Reshaping an antibody interface against an archaeal glutaredoxin

The target was a glutaredoxin from Archaea, one of a family of small redox proteins.

Target sequence: MTKKIKIYTLPWCPHCNSLKEYLKKNKHEFENINVEEDDEAAEDIIERTGQDGFPIIVIDDEVIIGFDANKIEELLNKDK

The binder was an antibody Fv, with a heavy chain (HC) and a light chain (LC).

Starting design: VH: EVQLQESGTELVKPGASVKISCKASGYTFTNVVFHWVKQRPEQGLEWIGYIDLGDGDTKYNEKFKVKATLTADQSSSTAYMQLNSLTSEDSAVYFCKRSRTPFSRMDYWGQGTTLTVSS VL: DIELTQSPSSLSASLGGKVTITCKASQDVTRVFGWYQHKPGKGPRLLIHYAKFLGPGIPSRFRGSGSGRDYSFSISNLEGGDIATYYCLQVRGSQTFGGGTKLEIK

Structure prediction before any mutation:
């Protein structure tokens, strides 16, 4: 079963761009939400997490604040 | 609650250098960012720069590129700022602040370090 | 560099009143935008983040709004404890504070 990855990003943020490049290179499918183009999604994730630091990564129901490749791989391999 | 403890008040002579510290406690995250901010009564608050403990990346306000050097020790969760060639213009309160990412406003601030440069 | 013009530089208001402070950026910035309260002898206190969200433990009489170049902050039902200097902060590129607003309550 492939875990679903959703990322909340700012297009000008270098860590957000590094995250996108990392996910593409490692062939992980993901949904990108540009928080500057979707105010409702931005406000929902900030309210859910209490954080306004991007990127924010959601893997199934687990949240990672900031680009952390080790934590991403840990969650993707959980229950395997 | 996250706490930031800065080094104590410094009295130094013009031309000297000083190194101010900021130690974080209460968490285990490796990817954290420390910022430094200068406060003078007539000039308000000025951002000096940041250091990212995760990858060592630094960024400086151009005004402070020569004046300040930012370093850190991941093992002790401590950030440092060295100020060189001190003049009376460097007399100020210096705050550290910490966030999870460089651009987050969800930050925690130290109590401030008062630096007085006098002959 | 992005400049923030914070207005006014000082305010005097009555207990129970309302004040509004604005910051205008020299170019478009992001809604990752903060408002801080600063009292002598203490570190600044986060009031508003992402232009409109309350910081931890901040009462709803503090309010923020804005996007692009124009950001606004208000305090309703003013209390003596609100005597302080208030700053806005933008983070697109180099980080820039507004010039500050000193609030007195008469």
């Amino acid at each position: 079963m492939t875990k679903k990855i959703k990322i909340y990003t700012l297009p000008w943020c270098p860590h957000c761009n590094s995250l996108k490049e990392y996910l593409k290179k490692n062939k992980h499918e993901f949904e990108n939400i540009n928080v500057e183009e979707d105010d409702e999604a931005a406000e929902d994730i900030i309210e859910r997490t209490g954080q306004d630091g991007f990127p924010i990564i959601v893997i199934d129901d687990e949240v990672i604040i900031g680009f952390d490749a080790n934590k991403i791989e840990e969650l993707l391999n959980k229950d395997k | 609650e996250v706490q930031l403890q800065e080094s104590g008040t410094e009295l130094v002579k013009p031309g000297a250098s000083v190194k101010i510290s900021c130690k974080a406690s209460g968490y285990t995250f490796t990817n954290v960012v420390f910022h430094w901010v200068k406060q003078r009564p007539e000039q308000g608050l000025e951002w000096i720069g940041y250091i990212d403990l995760g990858d060592g990346d630094t960024k400086y306000n151009e005004k402070f590129k020569v004046k300040a050097t930012l370093t850190a020790d991941q093992s002790s969760s401590t950030a440092y700022m060295q100020l060189n060639s001190l003049t009376s213009e460097d007399s100020a309160v210096y705050f550290c602040k910490r966030s999870r990412t460089p651009f987050s406003r969800m930050d925690y601030w130290g109590q401030g370090t008062t630096l007085t440069v006098s002959s | 560099d992005i400049e923030l013009t914070q207005s006014p530089s000082s305010l005097s208001a009555s207990l129970g009143g309302k004040v509004t402070i604005t910051c205008k950026a020299s170019q478009d910035v992001t809604r990752v935008f903060g408002w801080y309260q600063h009292k002598p002898g203490k570190g600044p206190r986060l009031l508003i983040h992402y232009a409109k969200f309350l910081g931890p433990g901040i009462p709803s009489r503090f309010r923020g709004s804005g996007s692009g170049r124009d950001y606004s902050f208000s305090i309703s039902n003013l209390e003596g404890g609100d005597i302080a200097t208030y700053y806005c902060l933008q983070v697109r590129g180099s980080q820039t504070f507004g010039g500050g607003t000193k609030l007195e309550i008469k």

The site included a patch running from Leu10 to His15, an acidic stretch from Glu36 to Glu47 surrounding Ala42 and Ile46, a loop from Gly50 to Pro55, and nearby Ile65. Numbering is sequential along each chain, and residues without an HC or LC label are the target's.

All structures and changes in binding described here were predicted by computation, and none was measured. Each trial was compared with the parent sequence, meaning the best design up to that point.

Trial 1. We begin in CDR-L1, with LC valine 32 to leucine. The valine only grazed Leu10, Asp52 and Phe54. This swap was predicted to strengthen binding, and it entered the parent sequence. Leucine rested against Leu10 and Trp12, although LC Tyr50 lost contact with Asp52. The longer side chain probably reached hydrophobic surface that valine had left poorly covered.

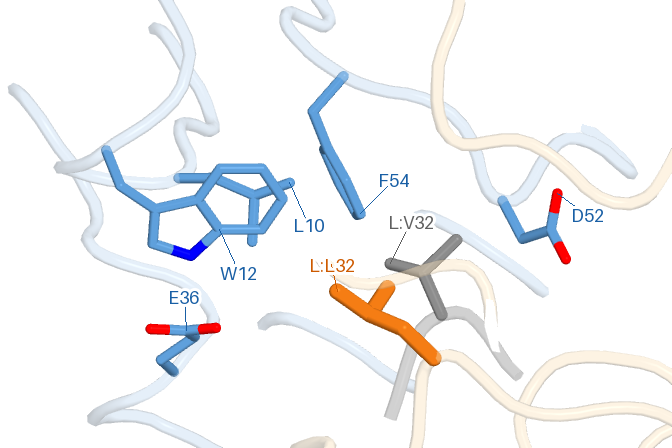
LC valine 32 to leucine near Leu10, Trp12 and Phe54, with the old side chain gray, the new one orange and target residues blue. These views use one predicted model apiece and draw its polar contacts as dashes; the discussion ignores those that don't recur across predictions.

Trial 2. In CDR-H3 came HC methionine 106 to lysine, at a position that lay against Gln51. Predicted affinity decreased sharply, and the swap was dropped. Lysine hydrogen-bonded to the Gly50 backbone but gave up the packing on Gln51, and HC Asp55 lost its hydrogen bond to His15. The lysine's bond may have been poor payment for drawing a charge out of water.

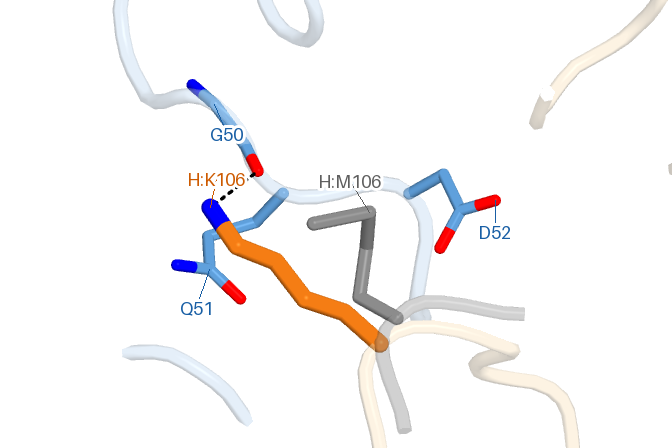
HC methionine 106 to lysine, beside Gly50, Gln51 and Asp52.

Trial 3. LC histidine 49 to arginine changed a framework residue that both touched and hydrogen-bonded to Asp52. The modelled interface deteriorated badly, so histidine stayed. No reliable pose emerged for this variant, leaving its contacts unknown. Arginine might seem a natural partner for aspartate, but perhaps it was too long for the space.

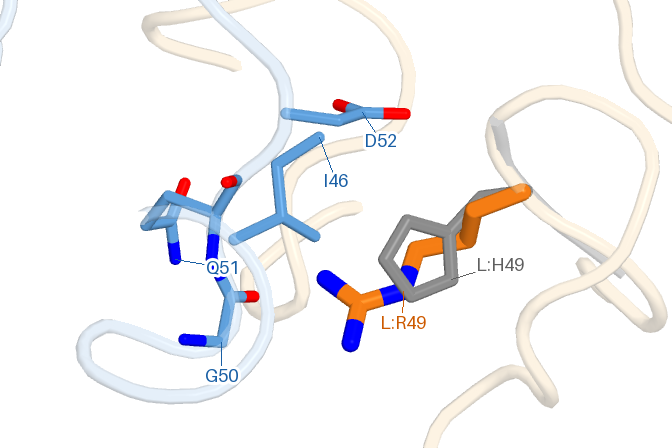
LC histidine 49 to arginine, with the variant laid onto the earlier design's pose near Ile46, Gln51 and Asp52.

Trial 4. Next was LC phenylalanine 53 to alanine, in CDR-L2, where the ring lay across Glu43, Ile46 and Glu47. The swap was predicted to weaken binding greatly and was discarded. Alanine made no lasting contact with the target, and the bond from HC Asp55 to His15 disappeared. A methyl group presumably could not cover this face of the helix.

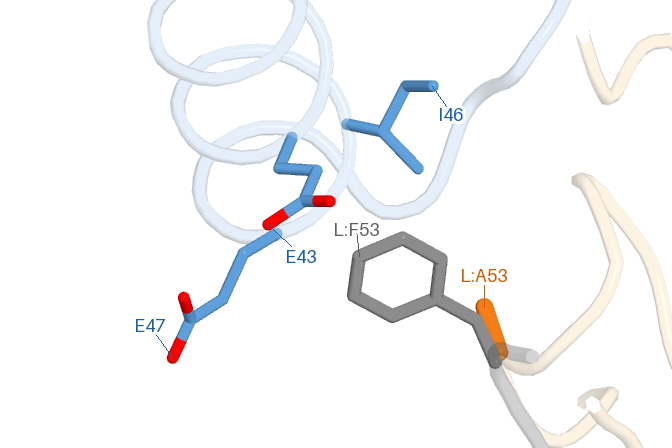
LC phenylalanine 53 to alanine, facing Glu43, Ile46 and Glu47.

Trial 5. Three swaps came together: HC threonine 30 to isoleucine, HC methionine 106 to leucine and LC threonine 30 to tyrosine. The HC threonine had hydrogen-bonded to Asp68, the methionine had touched Gln51, and the LC threonine had touched and hydrogen-bonded to Glu36. Predicted affinity decreased, and none was kept. HC Ile30 merely brushed Asp68, HC Leu106 met Gln51 and Asp52, and LC Tyr30 leaned on Glu36. Losing the threonines' hydrogen bonds could explain the decline, but no single swap could be blamed.

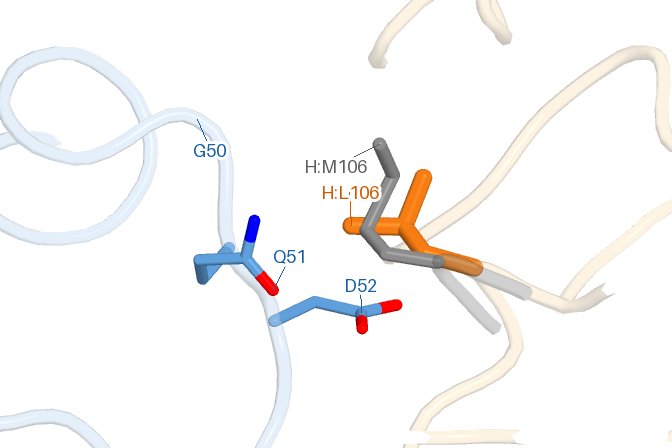
HC methionine 106 to leucine, beside Gly50, Gln51 and Asp52.

Trial 6. LC phenylalanine 53 to arginine returned to the ring covering Glu43, Ile46 and Glu47. The modelled interface deteriorated, and phenylalanine was retained. Arginine did form a salt bridge with Glu47, hydrogen-bond to the Glu43 backbone and lie against Ile46 and Glu47, while HC Asp55 again let go of His15. Taken with the alanine result, this suggested that a broad nonpolar surface mattered more here than a complementary charge.

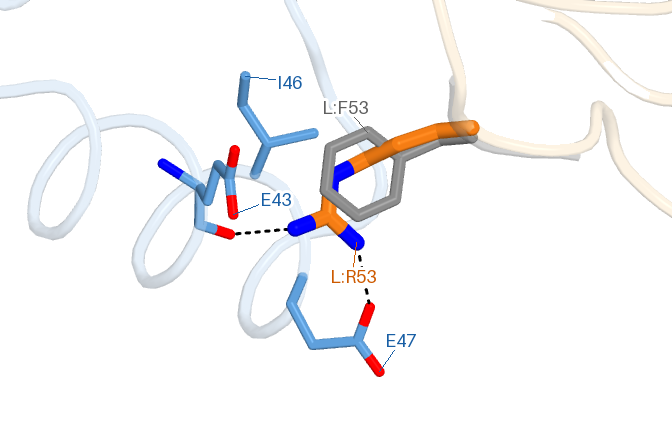
LC phenylalanine 53 to arginine, facing Glu43, Ile46 and Glu47.

Trial 7. CDR-H3 received HC threonine 101 to glutamine, HC phenylalanine 103 to tyrosine and HC methionine 106 to isoleucine. The old residues had touched, respectively, Gly53, the Trp12 and Cys13 pair, and Gln51. Together these swaps were predicted to strengthen binding, and all joined the parent sequence. HC Gln101 lay against Gly53, Phe54 and Ile65 and hydrogen-bonded to the backbone of Phe54 and Pro55. HC Tyr103 kept the old ring's partners, and HC Ile106 reached Asp52 as well as Gln51. An amide suits exposed backbone, which offered a plausible explanation, but the credit belonged to the set.

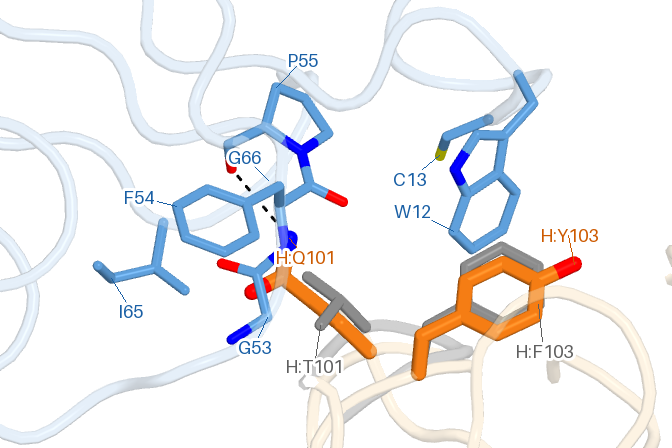
HC threonine 101 to glutamine and HC phenylalanine 103 to tyrosine, among Trp12, Cys13, Gly53, Phe54, Pro55 and Ile65.

Trial 8. This combined HC serine 104 to histidine, LC arginine 92 to leucine and LC glycine 93 to tryptophan. The serine had hydrogen-bonded to Asp52, the arginine had touched Trp12 and formed a salt bridge with Glu36, and the glycine had skimmed Trp12. Predicted affinity decreased steeply, and the set was rejected. Both new LC residues met Trp12, but the salt bridge was gone. HC His104 pressed on Asp52 and Gly53 and hydrogen-bonded to Gln51 instead. HC Gln101 lost its Gly53 contact and Phe54 bond, and HC Asp55 its His15 bond. Added bulk may have disturbed the polar network, though the individual effects could not be separated.

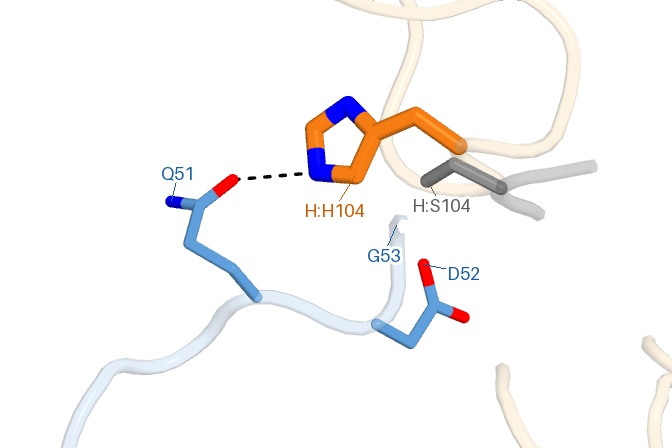
HC serine 104 to histidine, beside Gln51, Asp52 and Gly53.

Trial 9. LC valine 29 to isoleucine altered a CDR-L1 residue with no persistent target contact. Predicted affinity was essentially unchanged, and the parent sequence stood. Isoleucine also stayed clear of the target, so its extra carbon apparently had nothing to contribute.

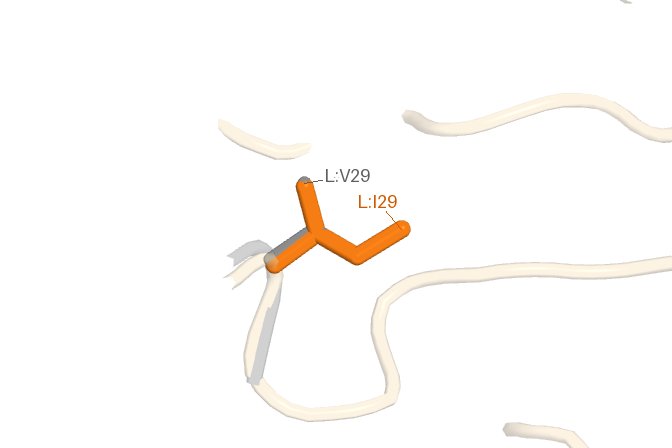
LC valine 29 to isoleucine, with no target residue close enough to draw.

Trial 10. One position along came LC threonine 30 to histidine, replacing the residue that touched and hydrogen-bonded to Glu36. The modelled interface held about level, and threonine remained. Histidine still lay against Glu36 and bonded to its backbone, while LC Tyr50 gained contact with Glu43. One polar arrangement seemed to stand in for another.

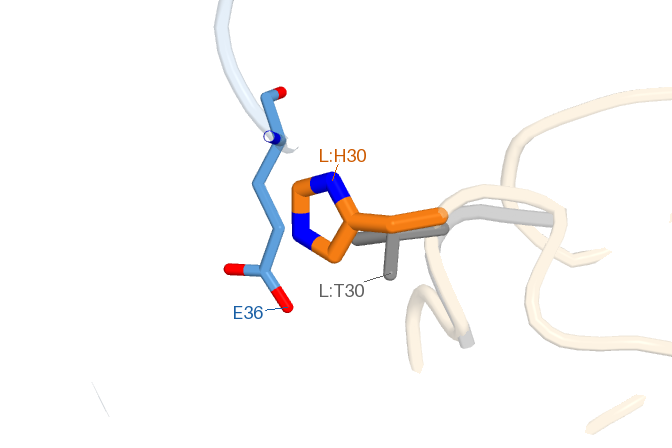
LC threonine 30 to histidine, next to Glu36.

Trial 11. In CDR-H2, HC aspartate 57 to tyrosine replaced a residue just within reach of His15. Binding was predicted to stay much the same, so the swap was not adopted. Tyrosine only brushed Pro14, probably too far out for its ring to help.

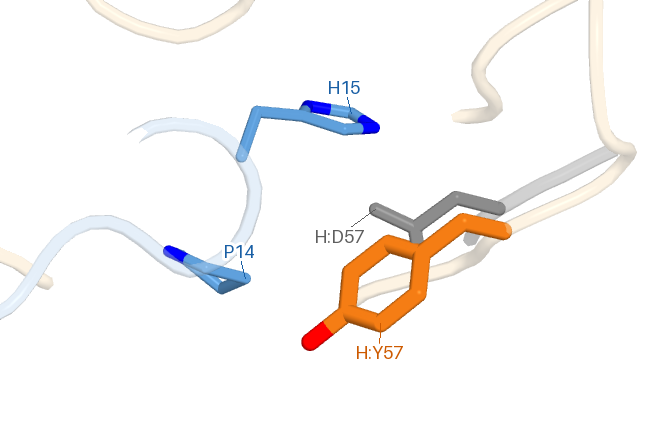
HC aspartate 57 to tyrosine, near Pro14 and His15.

Trial 12. Back in CDR-H3 came HC arginine 105 to asparagine. Arginine had engaged Asp52 through packing, a salt bridge and a backbone hydrogen bond. Predicted affinity increased, and the swap was carried forward. Asparagine kept only the backbone bond. LC Tyr50 regained Asp52 as HC Ile106 lost it, and HC Gln101 traded its backbone bond with Phe54 for one with Gly53. These contacts did not clearly explain the gain, although a smaller residue may have eased crowding around Asp52.

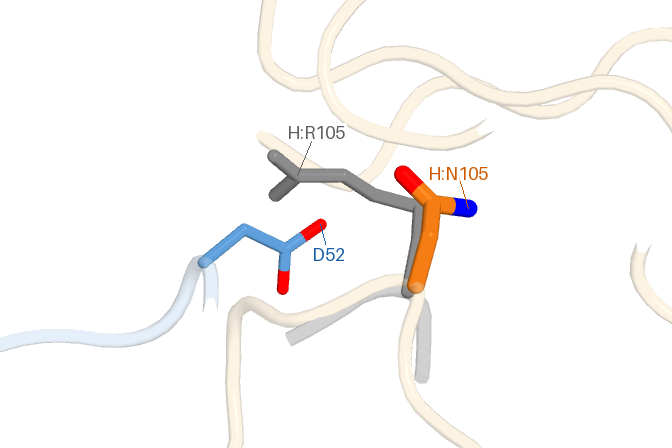
HC arginine 105 to asparagine, next to Asp52.

Trial 13. HC aspartate 55 to leucine changed the CDR-H2 residue that hydrogen-bonded to His15. There was little change in predicted affinity, and aspartate stayed. Leucine and HC Pro102 both settled against His15, while HC Asp57 took over the hydrogen bonding. The neighbours appeared able to compensate, a reason for caution in blaming earlier declines on this bond.

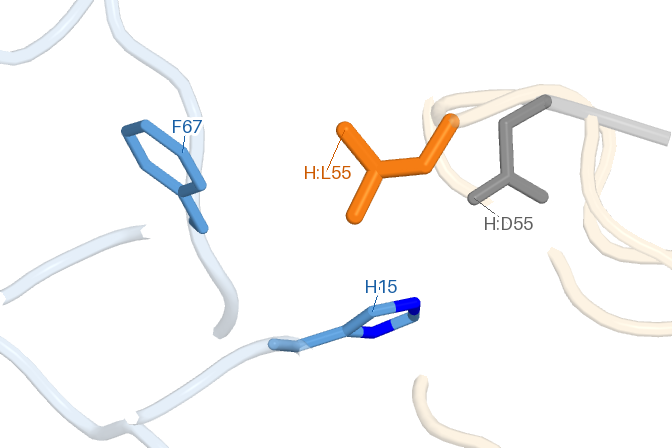
HC aspartate 55 to leucine, near His15 and Phe67.

Trial 14. With HC glutamine 101 to arginine, we revisit a residue that touched Gly53, Phe54 and Ile65 and bonded to the backbone of Gly53 and Pro55. The modelled interface was about as good as before, and the parent sequence kept glutamine. Arginine hydrogen-bonded to His15 and the Phe54 backbone and lay along Gly53, Ile65 and Gly66, while HC Ser104 added packing on Asp52. Either long hydrogen-bond donor seemed to suit this spot.

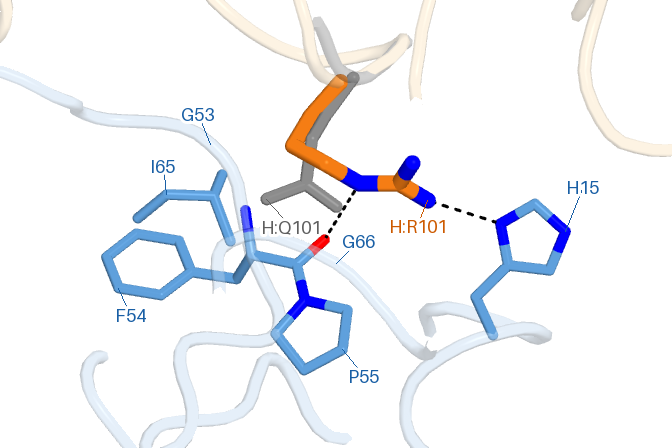
HC glutamine 101 to arginine, among His15, Gly53, Phe54, Pro55, Ile65 and Gly66.

Trial 15. HC arginine 100 to lysine exchanged a side chain resting on Ile65. Predicted binding hardly moved, and the swap was set aside. Lysine made the same contact, suggesting that the hydrocarbon stretch common to both was enough.

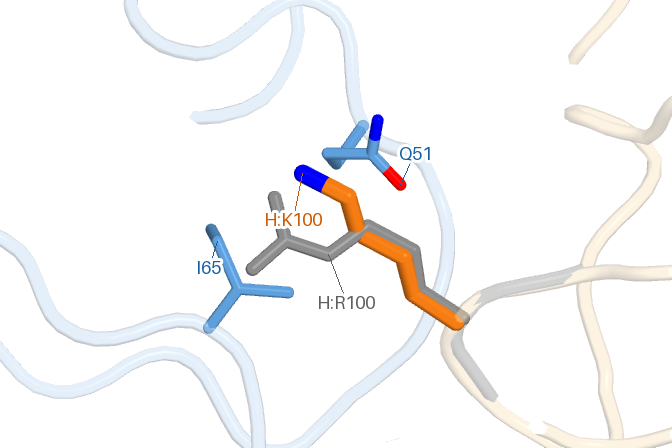
HC arginine 100 to lysine, near Gln51 and Ile65.

The best design overall came from trial 12. It carried LC Leu32 with HC Gln101, Tyr103, Asn105 and Ile106. Its interface was modelled with confidence, and it was predicted to bind far more strongly than the starting design.

Final design: VH: EVQLQESGTELVKPGASVKISCKASGYTFTNVVFHWVKQRPEQGLEWIGYIDLGDGDTKYNEKFKVKATLTADQSSSTAYMQLNSLTSEDSAVYFCKRSRQPYSNIDYWGQGTTLTVSS VL: DIELTQSPSSLSASLGGKVTITCKASQDVTRLFGWYQHKPGKGPRLLIHYAKFLGPGIPSRFRGSGSGRDYSFSISNLEGGDIATYYCLQVRGSQTFGGGTKLEIK

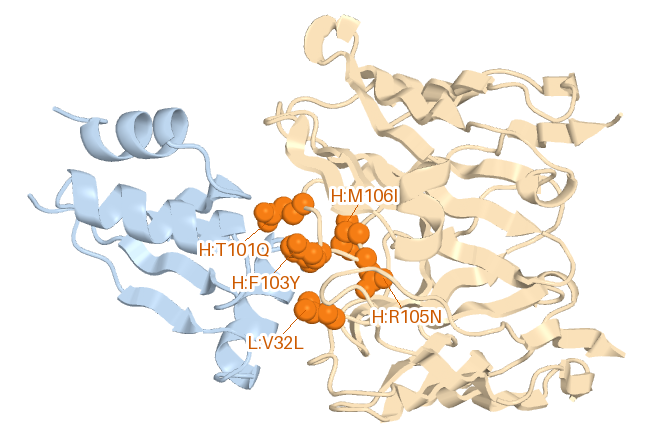
The whole final complex, with the target pale blue, the binder pale orange and side chains that differ from the start as orange spheres.

So what did this target want? The predictions favored nonpolar cover for its hydrophobic surfaces: leucine at LC 32 against Leu10 and Trp12, and phenylalanine at LC 53 over Ile46. The favored design also had an aromatic ring at HC 103 on Trp12 and Cys13, an uncharged hydrophobic residue at HC 106 on Gln51, and a long polar donor at HC 101 reaching the backbone from Gly53 to Pro55.

Around Asp52, the predictions favored modestly sized polar partners: LC His49, HC Ser104 and HC Asn105. The acidic stretch was met by LC Arg31, Lys52 and Arg92, whose salt bridges were retained but never tested singly.

The swaps to avoid, by these predictions, were shrinking LC 53, placing a positive charge at LC 49, LC 53 or HC 106, and changing HC 104, LC 92 and LC 93 together as in trial 8. Acidic as the site was, the models favored a close fit over extra positive charge.